Biochemist: The target is a DUF2007 domain-containing protein from a Flavobacteriaceae bacterium: MNRDDFILIFEGSLVNASRIIYELKNSNIHPVVKNQSESSRLAGFGNITEEYTSIYVHIDEIANSKQIINNLRV

The starting binder is an antibody Fv: VH: QVQLQESGPGLVKPSETLSLTCAVSGYTINKYKLWGWIRQPPGKGLEWIGSILYDGLTEYNPSLKSRVTISVDTSKNQFSLKLSSVTAADTAVYYCAGGRASDNRFLNWGQGTLVTVSS VL: QSVLTQPPSVSAAPGQKVTISCSGSSSNTGGIIRSWYQQLPGTAPKKLIYDVNKRPSGIPDRFSGSKSGTSATLGITGLQTGDEADYYCGTQRDVFTEVFGGGTKLEIK

Here is the predicted structure of the unmutated complex.
């Protein structure tokens, strides 16, 4: 994310991120969402992919977004 | 060109409140920057204390949250730290730092100030 | 107390290269490791890497960052005696929450 006016407000599982995105949109806050994939090798059992979802909101929406996230207990 | 400078007492008695101010020069505190306090006990690692935006919105390290207040004064281009009920465990070098809130937080650091908690 | 694990120390000879690792927890607890800091003896930390692999202005390209899974790596090539320092990784978790690794002492022998 290269825009100065958008701020990372959450990073975590797709399940938790989807709940946050839904509530943000219900409050007329339109986030930028990036799905990030990570690969790792664990004890010779092959690759394990970890997915992170990153949620960015406009800098003017930070206070409301923080309250929404806190209310979701994520 | 951007400079941050910590100021405040270097000696604080146990149970009292540690109070520091960070003066920012070289640019104006505004909505695009995040400002924070980090400490380092002698011989130990870095511990984030908390951060603040220009409008007063804060986040604190959960382990310190009950004792910490960070404030900003945009008219003076300064932000501050208060840590209440200090003990010897709060002896550390205290740094202020700041940077672009979106992607480059804590780019600029003050020189640090040692605060000793001693009876 | 840190959730980001770094080796306590690494050593290498002048002119060689070294990597310093930083391991986070799963995506539910650690987030993406995005930053690296250098702390020379008696000085404030200096940011070496942001946004995983980007260098602030003034940081030479012999410093590099990368990630794999929940782990990140700082690479330093062309080692100089002046690189002897403590190195910290860092991540962003929640809104403005910052976590530092425990630090790695680089010794130049």

How does it sit?

Structural biologist: All structures and binding outcomes here are computed, not measured. H: and L: mark the heavy and light chains, each numbered sequentially; unprefixed residues are the target's.

On the target's helical surface, H:Leu53, H:Leu57 and L:Phe96 cover Ile62, while H:Lys31 pairs with Asp60 and H:Glu59 with Lys66. Along its strands, L:Val95 meets Ile9, and L:Ile32 and L:Arg34 engage Glu11. CDR-H3 reaches Asp4 in a loop. Each round is compared with the incumbent, the best design so far.

Biochemist: Do H:leucine 107 to glutamate and L:glycine 30 to proline make a gain-of-binding variant?

Structural biologist: Yes, the pair gains predicted binding and is carried forward. Neither position, in CDR-H3 and CDR-L1 respectively, consistently touches the target before or after, although H:Arg105 now rests against Ile7. The effect may be indirect, and neither mutation can be credited alone.

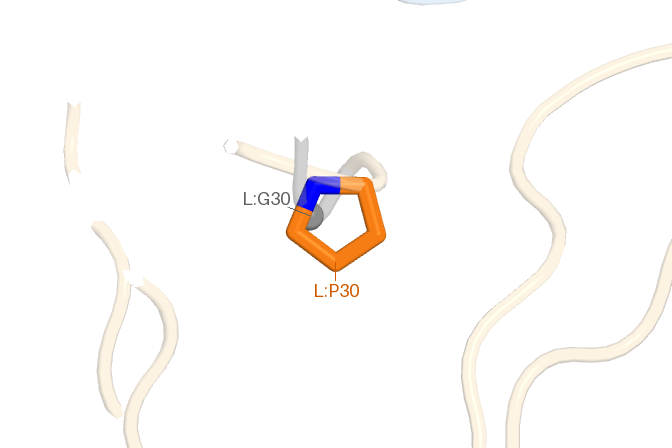
L:glycine 30 to proline, old in gray and new in orange, with no target residue (blue in other close-ups) near enough to draw. Here and below, any dashes link polar atoms that lie close in one sampled model; the text goes by what most predictions agree on, which may be fewer bonds.

Biochemist: Suppose H:lysine 31 to arginine and L:valine 95 to tyrosine are introduced. What happens?

Structural biologist: Binding is predicted to weaken, so both are dropped. Arginine preserves CDR-H1's contacts with Ile59 and Asp60. In CDR-L3, tyrosine only grazes Leu8 and Ile9, whereas valine nestles against Ile9. The ring may fit poorly, though its effect is not isolated.

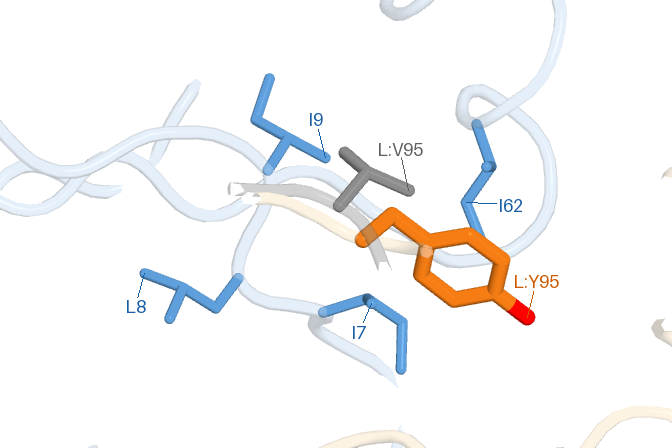
L:valine 95 to tyrosine, with Ile7, Leu8, Ile9 and Ile62.

Biochemist: Evaluate L:isoleucine 32 to aspartate against the incumbent.

Structural biologist: It probably underperforms by a wide margin. Isoleucine lies against Glu11, Gln36 and Tyr52 and hydrogen-bonds to Glu11 through its backbone. The aspartate variant cannot be placed reliably, so repulsion from Glu11 is only a plausible explanation.

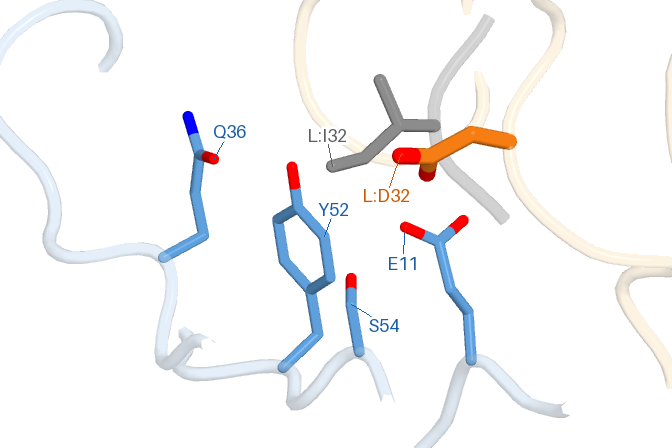
L:isoleucine 32 to aspartate, with Glu11, Gln36, Tyr52 and Ser54.

Biochemist: Does H:tryptophan 35 to leucine reduce the binder's hold?

Structural biologist: No, the predicted hold becomes firmer, and leucine joins the incumbent. Neither residue makes lasting target contact from this CDR-H1 position, so the smaller side chain may let the loops resettle. H:Tyr32 gains Ile59, L:Arg93 forms a backbone hydrogen bond with Glu11, and L:Asp94 replaces L:Val95 against Ile9. Meanwhile, H:Arg105 leaves Ile7 and L:Lys67 loses its salt bridge to Glu38.

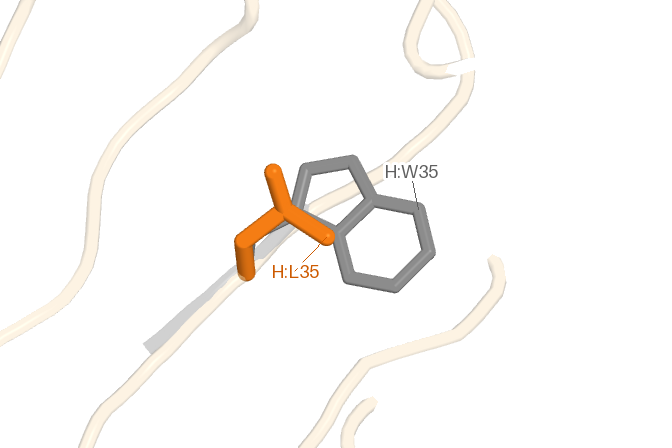
H:tryptophan 35 to leucine, with no target residue near enough to draw.

Biochemist: Do H:arginine 100 to lysine and H:serine 102 to arginine gain binding?

Structural biologist: No, the predicted effect is neutral, and the incumbent stays. In CDR-H3, lysine gives up a marginal contact with Asp4. H:Arg102 still touches Asp4 and reaches Ile7, but lacks serine's hydrogen bond. These changes may offset each other.

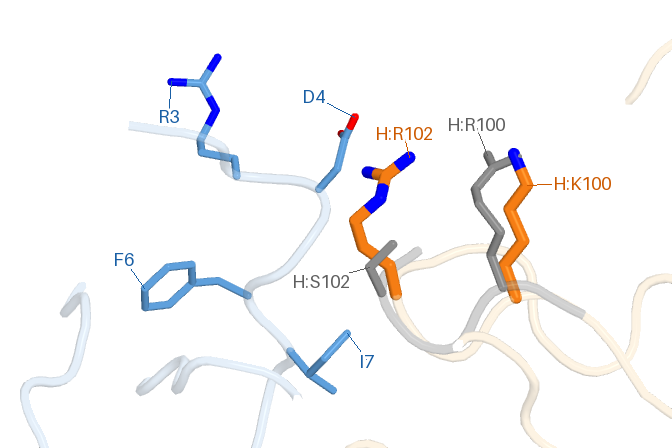
H:serine 102 to arginine and H:arginine 100 to lysine, with Asp4 and Ile7.

Biochemist: Suppose L:aspartate 94 to threonine is introduced. What follows?

Structural biologist: Modelled binding weakens sharply. Aspartate sits against Ile9, while threonine merely brushes Ile9 and Phe10. L:Val95 loses its backbone hydrogen bond with Leu8, and H:Tyr32 leaves Ile59, although L:Lys67 regains Glu38. Branching close to the backbone may disturb how CDR-L3 pairs with the target strand.

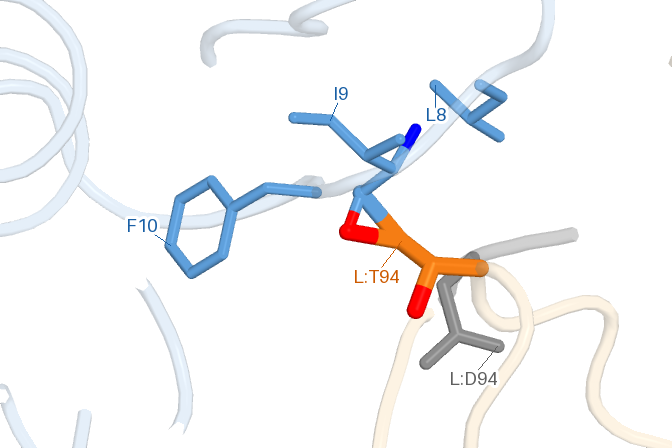
L:aspartate 94 to threonine, with Leu8, Ile9 and Phe10.

Biochemist: How does L:proline 30 to arginine compare with the incumbent?

Structural biologist: It probably falls far short. Proline skims Tyr52, and arginine adds only faint contacts with Glu11 and Gly12. Elsewhere, L:Val95 shifts from Ile7 to Ile9, which L:Asp94 leaves, and H:Glu59 loses packing against Lys66. Proline's rigidity may help organize the loops.

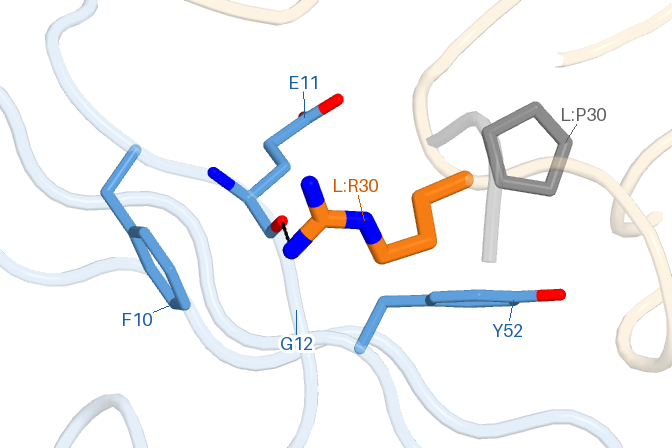
L:proline 30 to arginine, with Phe10, Glu11, Gly12 and Tyr52.

Biochemist: Does L:glycine 31 to threonine loosen the hold?

Structural biologist: Yes, the predicted hold is greatly reduced. Glycine's glancing contacts with Glu11 and Tyr52 disappear, L:Ile32 loses Gln36 and its hydrogen bond to Glu11, and L:Asp94 leaves Ile9. A beta-branched residue may distort this stretch of CDR-L1.

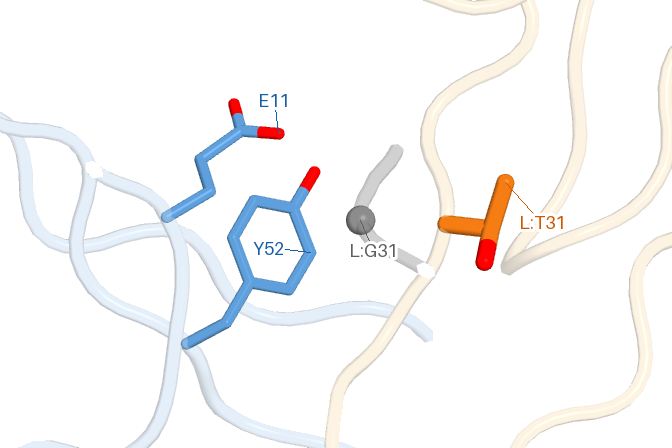
L:glycine 31 to threonine, with Glu11 and Tyr52.

Biochemist: Should H:arginine 100 to lysine with L:isoleucine 32 to arginine count as a gain?

Structural biologist: No, computed binding is about level, so neither is kept. Lysine forms a salt bridge with Asp4, which H:Arg100 only grazes. L:Arg32 loses Gln36 but retains the backbone hydrogen bond and the packing against Glu11 and Tyr52. Its long aliphatic stem may stand in for isoleucine.

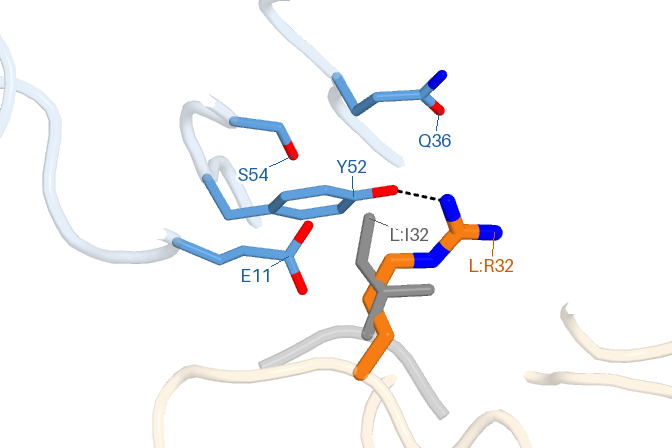
L:isoleucine 32 to arginine, with Glu11, Gln36, Tyr52 and Ser54.

Biochemist: What would happen with H:serine 102 to phenylalanine?

Structural biologist: Binding is expected to weaken greatly. Phenylalanine touches Asp4 and Ile7 but cannot make serine's hydrogen bond to Asp4. The arginine variant also lacks that bond yet fares adequately, so the trouble may be a rigid, nonpolar ring beside a charged loop.

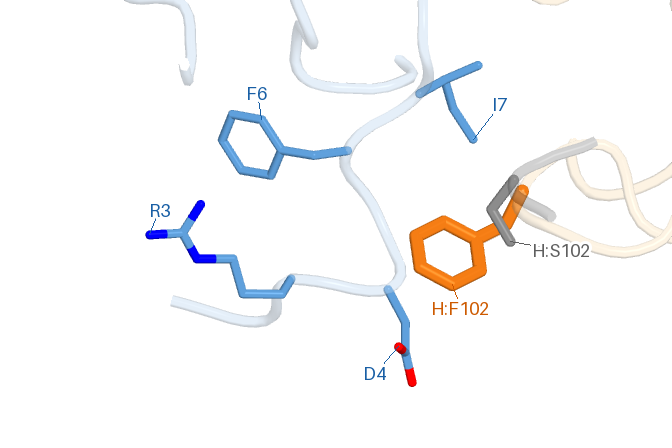
H:serine 102 to phenylalanine, with Arg3, Asp4, Phe6 and Ile7.

Biochemist: Evaluate L:glutamine 92 to asparagine.

Structural biologist: It probably outperforms the incumbent, and takes its place. Glutamine presses against Leu8, whereas the shorter amide just brushes Leu8 and Glu11. CDR-L3 may sit more comfortably, but the contacts do not explain the gain.

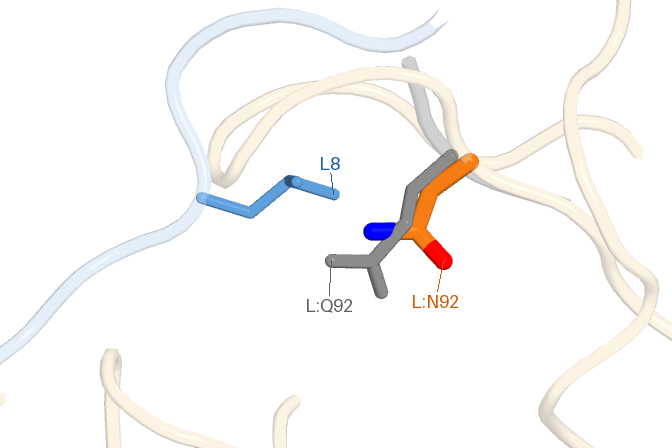
L:glutamine 92 to asparagine, with Leu8.

Biochemist: Does L:phenylalanine 96 to threonine reduce the hold?

Structural biologist: Yes, the modelled hold is much weaker. The ring covers Ile62 and Lys66, while threonine scarcely reaches Lys66. Losing that nonpolar cover on the helix is the likely cost.

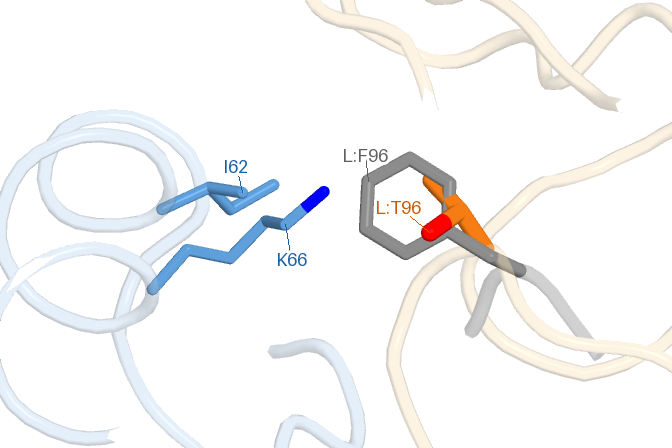
L:phenylalanine 96 to threonine, with Ile62 and Lys66.

Biochemist: Is L:glycine 31 to isoleucine with L:isoleucine 32 to valine a gain-of-binding variant?

Structural biologist: No, it suffers a large predicted loss. L:Ile31 lacks even glycine's faint contacts, and L:Val32 keeps only Tyr52. L:Arg93 also loses its backbone bond with Glu11, and L:Asp94 leaves Ile9. This resembles the effect of L:Thr31, also beta-branched, though valine may contribute.

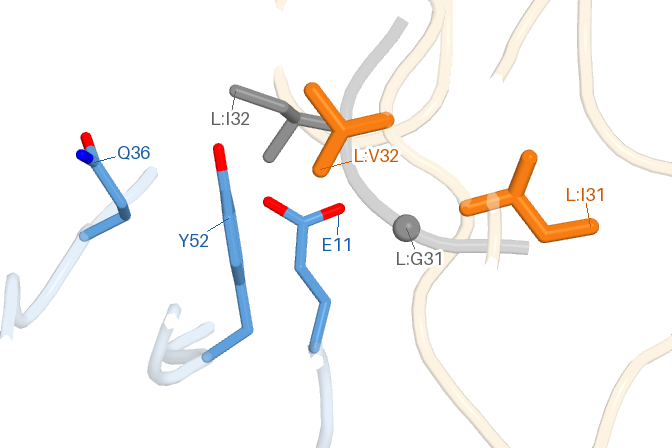
L:isoleucine 32 to valine and L:glycine 31 to isoleucine, with Glu11, Gln36 and Tyr52.

Biochemist: Suppose L:glycine 31 to asparagine is introduced. What changes?

Structural biologist: Predicted binding changes little, so glycine stays. Asparagine turns a glancing contact into hydrogen bonds with Glu11's backbone and side chain, perhaps offset by the cost of shedding water. Its tolerance suggests that beta-branching matters more here than size.

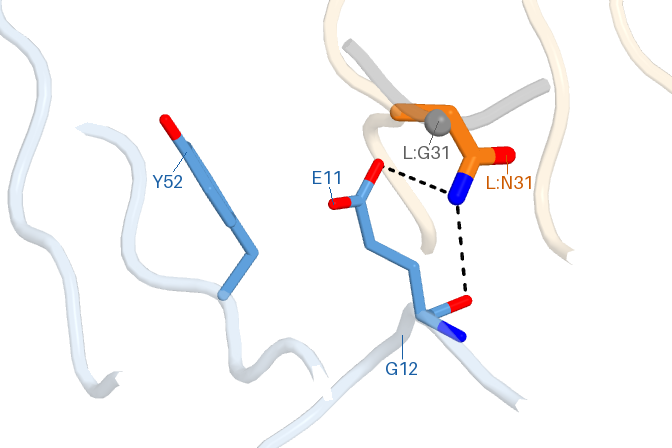
L:glycine 31 to asparagine, with Glu11, Gly12 and Tyr52.

Biochemist: How do H:aspartate 103 to threonine and L:arginine 34 to lysine compare with the incumbent?

Structural biologist: Together they probably match it, and are not kept. Threonine removes a negative charge near Asp4, H:Ser102 hydrogen-bonds to Asp4, and lysine preserves the Glu11 salt bridge. The contacts leave the lack of gain unexplained.

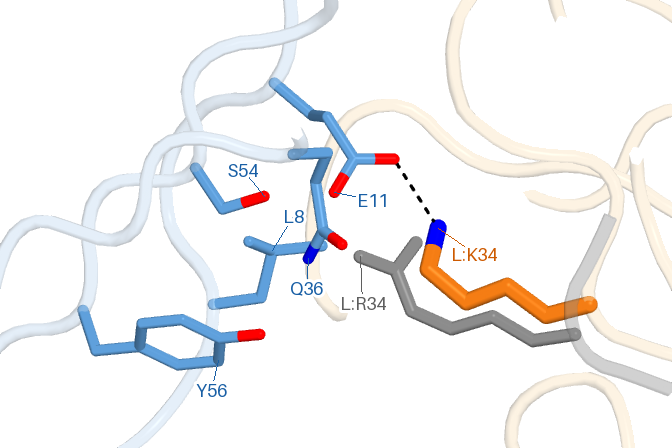
L:arginine 34 to lysine, with Leu8, Glu11, Gln36, Ser54 and Tyr56.

Biochemist: Does H:serine 102 to glycine weaken the hold?

Structural biologist: No, the predicted hold is essentially unaffected, and serine stays. Glycine gives up Asp4 and hardly reaches Ile7, while L:Ser26 picks up Glu50. Serine's side chain appears dispensable.

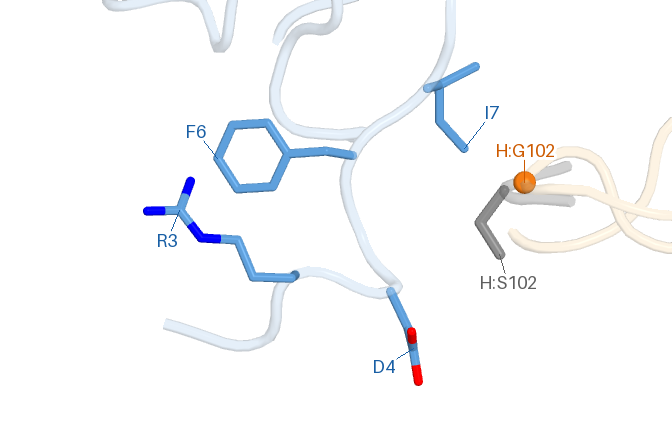
H:serine 102 to glycine, with Arg3, Asp4, Phe6 and Ile7.

Biochemist: Should H:tyrosine 32 to phenylalanine count as a gain?

Structural biologist: No, it loses predicted binding. The ring leaves Ile59, H:Lys31 loses both Ile59 and its Asp60 salt bridge, and H:Leu57 leaves Lys66. New contacts, including H:Lys33 and H:Tyr54 against Ile59, apparently fail to compensate. The hydroxyl may help position CDR-H1.

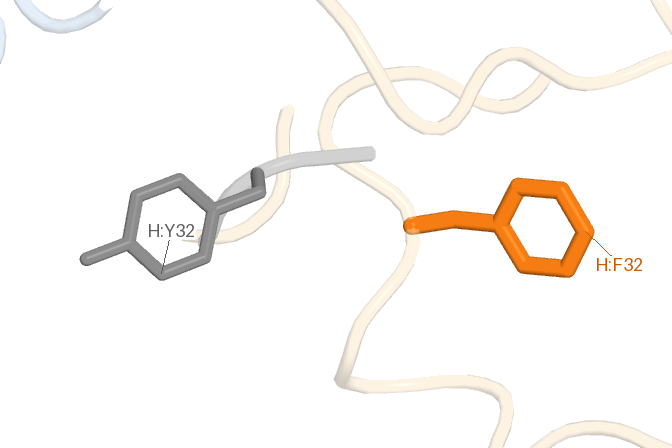
H:tyrosine 32 to phenylalanine, the old binder overlaid on the new pose, with no target residue near enough to draw.

Biochemist: Which design is best overall?

Structural biologist: The one combining H:leucine 107 to glutamate, L:glycine 30 to proline, H:tryptophan 35 to leucine and L:glutamine 92 to asparagine. It is predicted to bind far better than the start, with a confidently modelled interface.

Its sequence is: VH: QVQLQESGPGLVKPSETLSLTCAVSGYTINKYKLLGWIRQPPGKGLEWIGSILYDGLTEYNPSLKSRVTISVDTSKNQFSLKLSSVTAADTAVYYCAGGRASDNRFENWGQGTLVTVSS VL: QSVLTQPPSVSAAPGQKVTISCSGSSSNTPGIIRSWYQQLPGTAPKKLIYDVNKRPSGIPDRFSGSKSGTSATLGITGLQTGDEADYYCGTNRDVFTEVFGGGTKLEIK

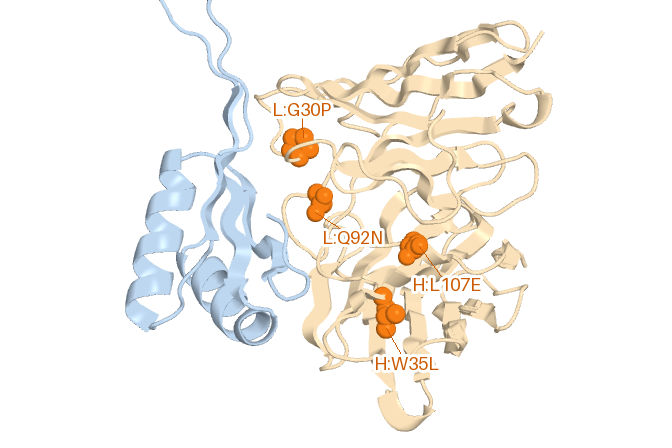
The final complex, target pale blue and binder pale orange, with side chains that differ from the start as orange spheres.

Biochemist: What does this target want from a binder?

Structural biologist: On the helical surface, the predictions favor nonpolar cover of Ile62 by H:Leu53, H:Leu57 and the ring of L:Phe96, with H:Tyr32 against Ile59. Complementary charges flank that patch: H:Lys31 for Asp60 and H:Glu59 for Lys66.

Along the strands, they favor backbone pairing of L:Arg93 with Glu11 and L:Val95 with Leu8, with L:Asp94 against Ile9. Glu11 suits a positive charge at L:34 and a substantial aliphatic portion at L:32, which also meets Tyr52.

They disfavor aspartate at L:32, arginine at L:30, beta-branching at L:31, threonine at L:94 or L:96, and phenylalanine at H:32 or H:102. The retained mutations make little or no target contact, suggesting that predicted binding gains more from well-seated loops than from extra polar bonds.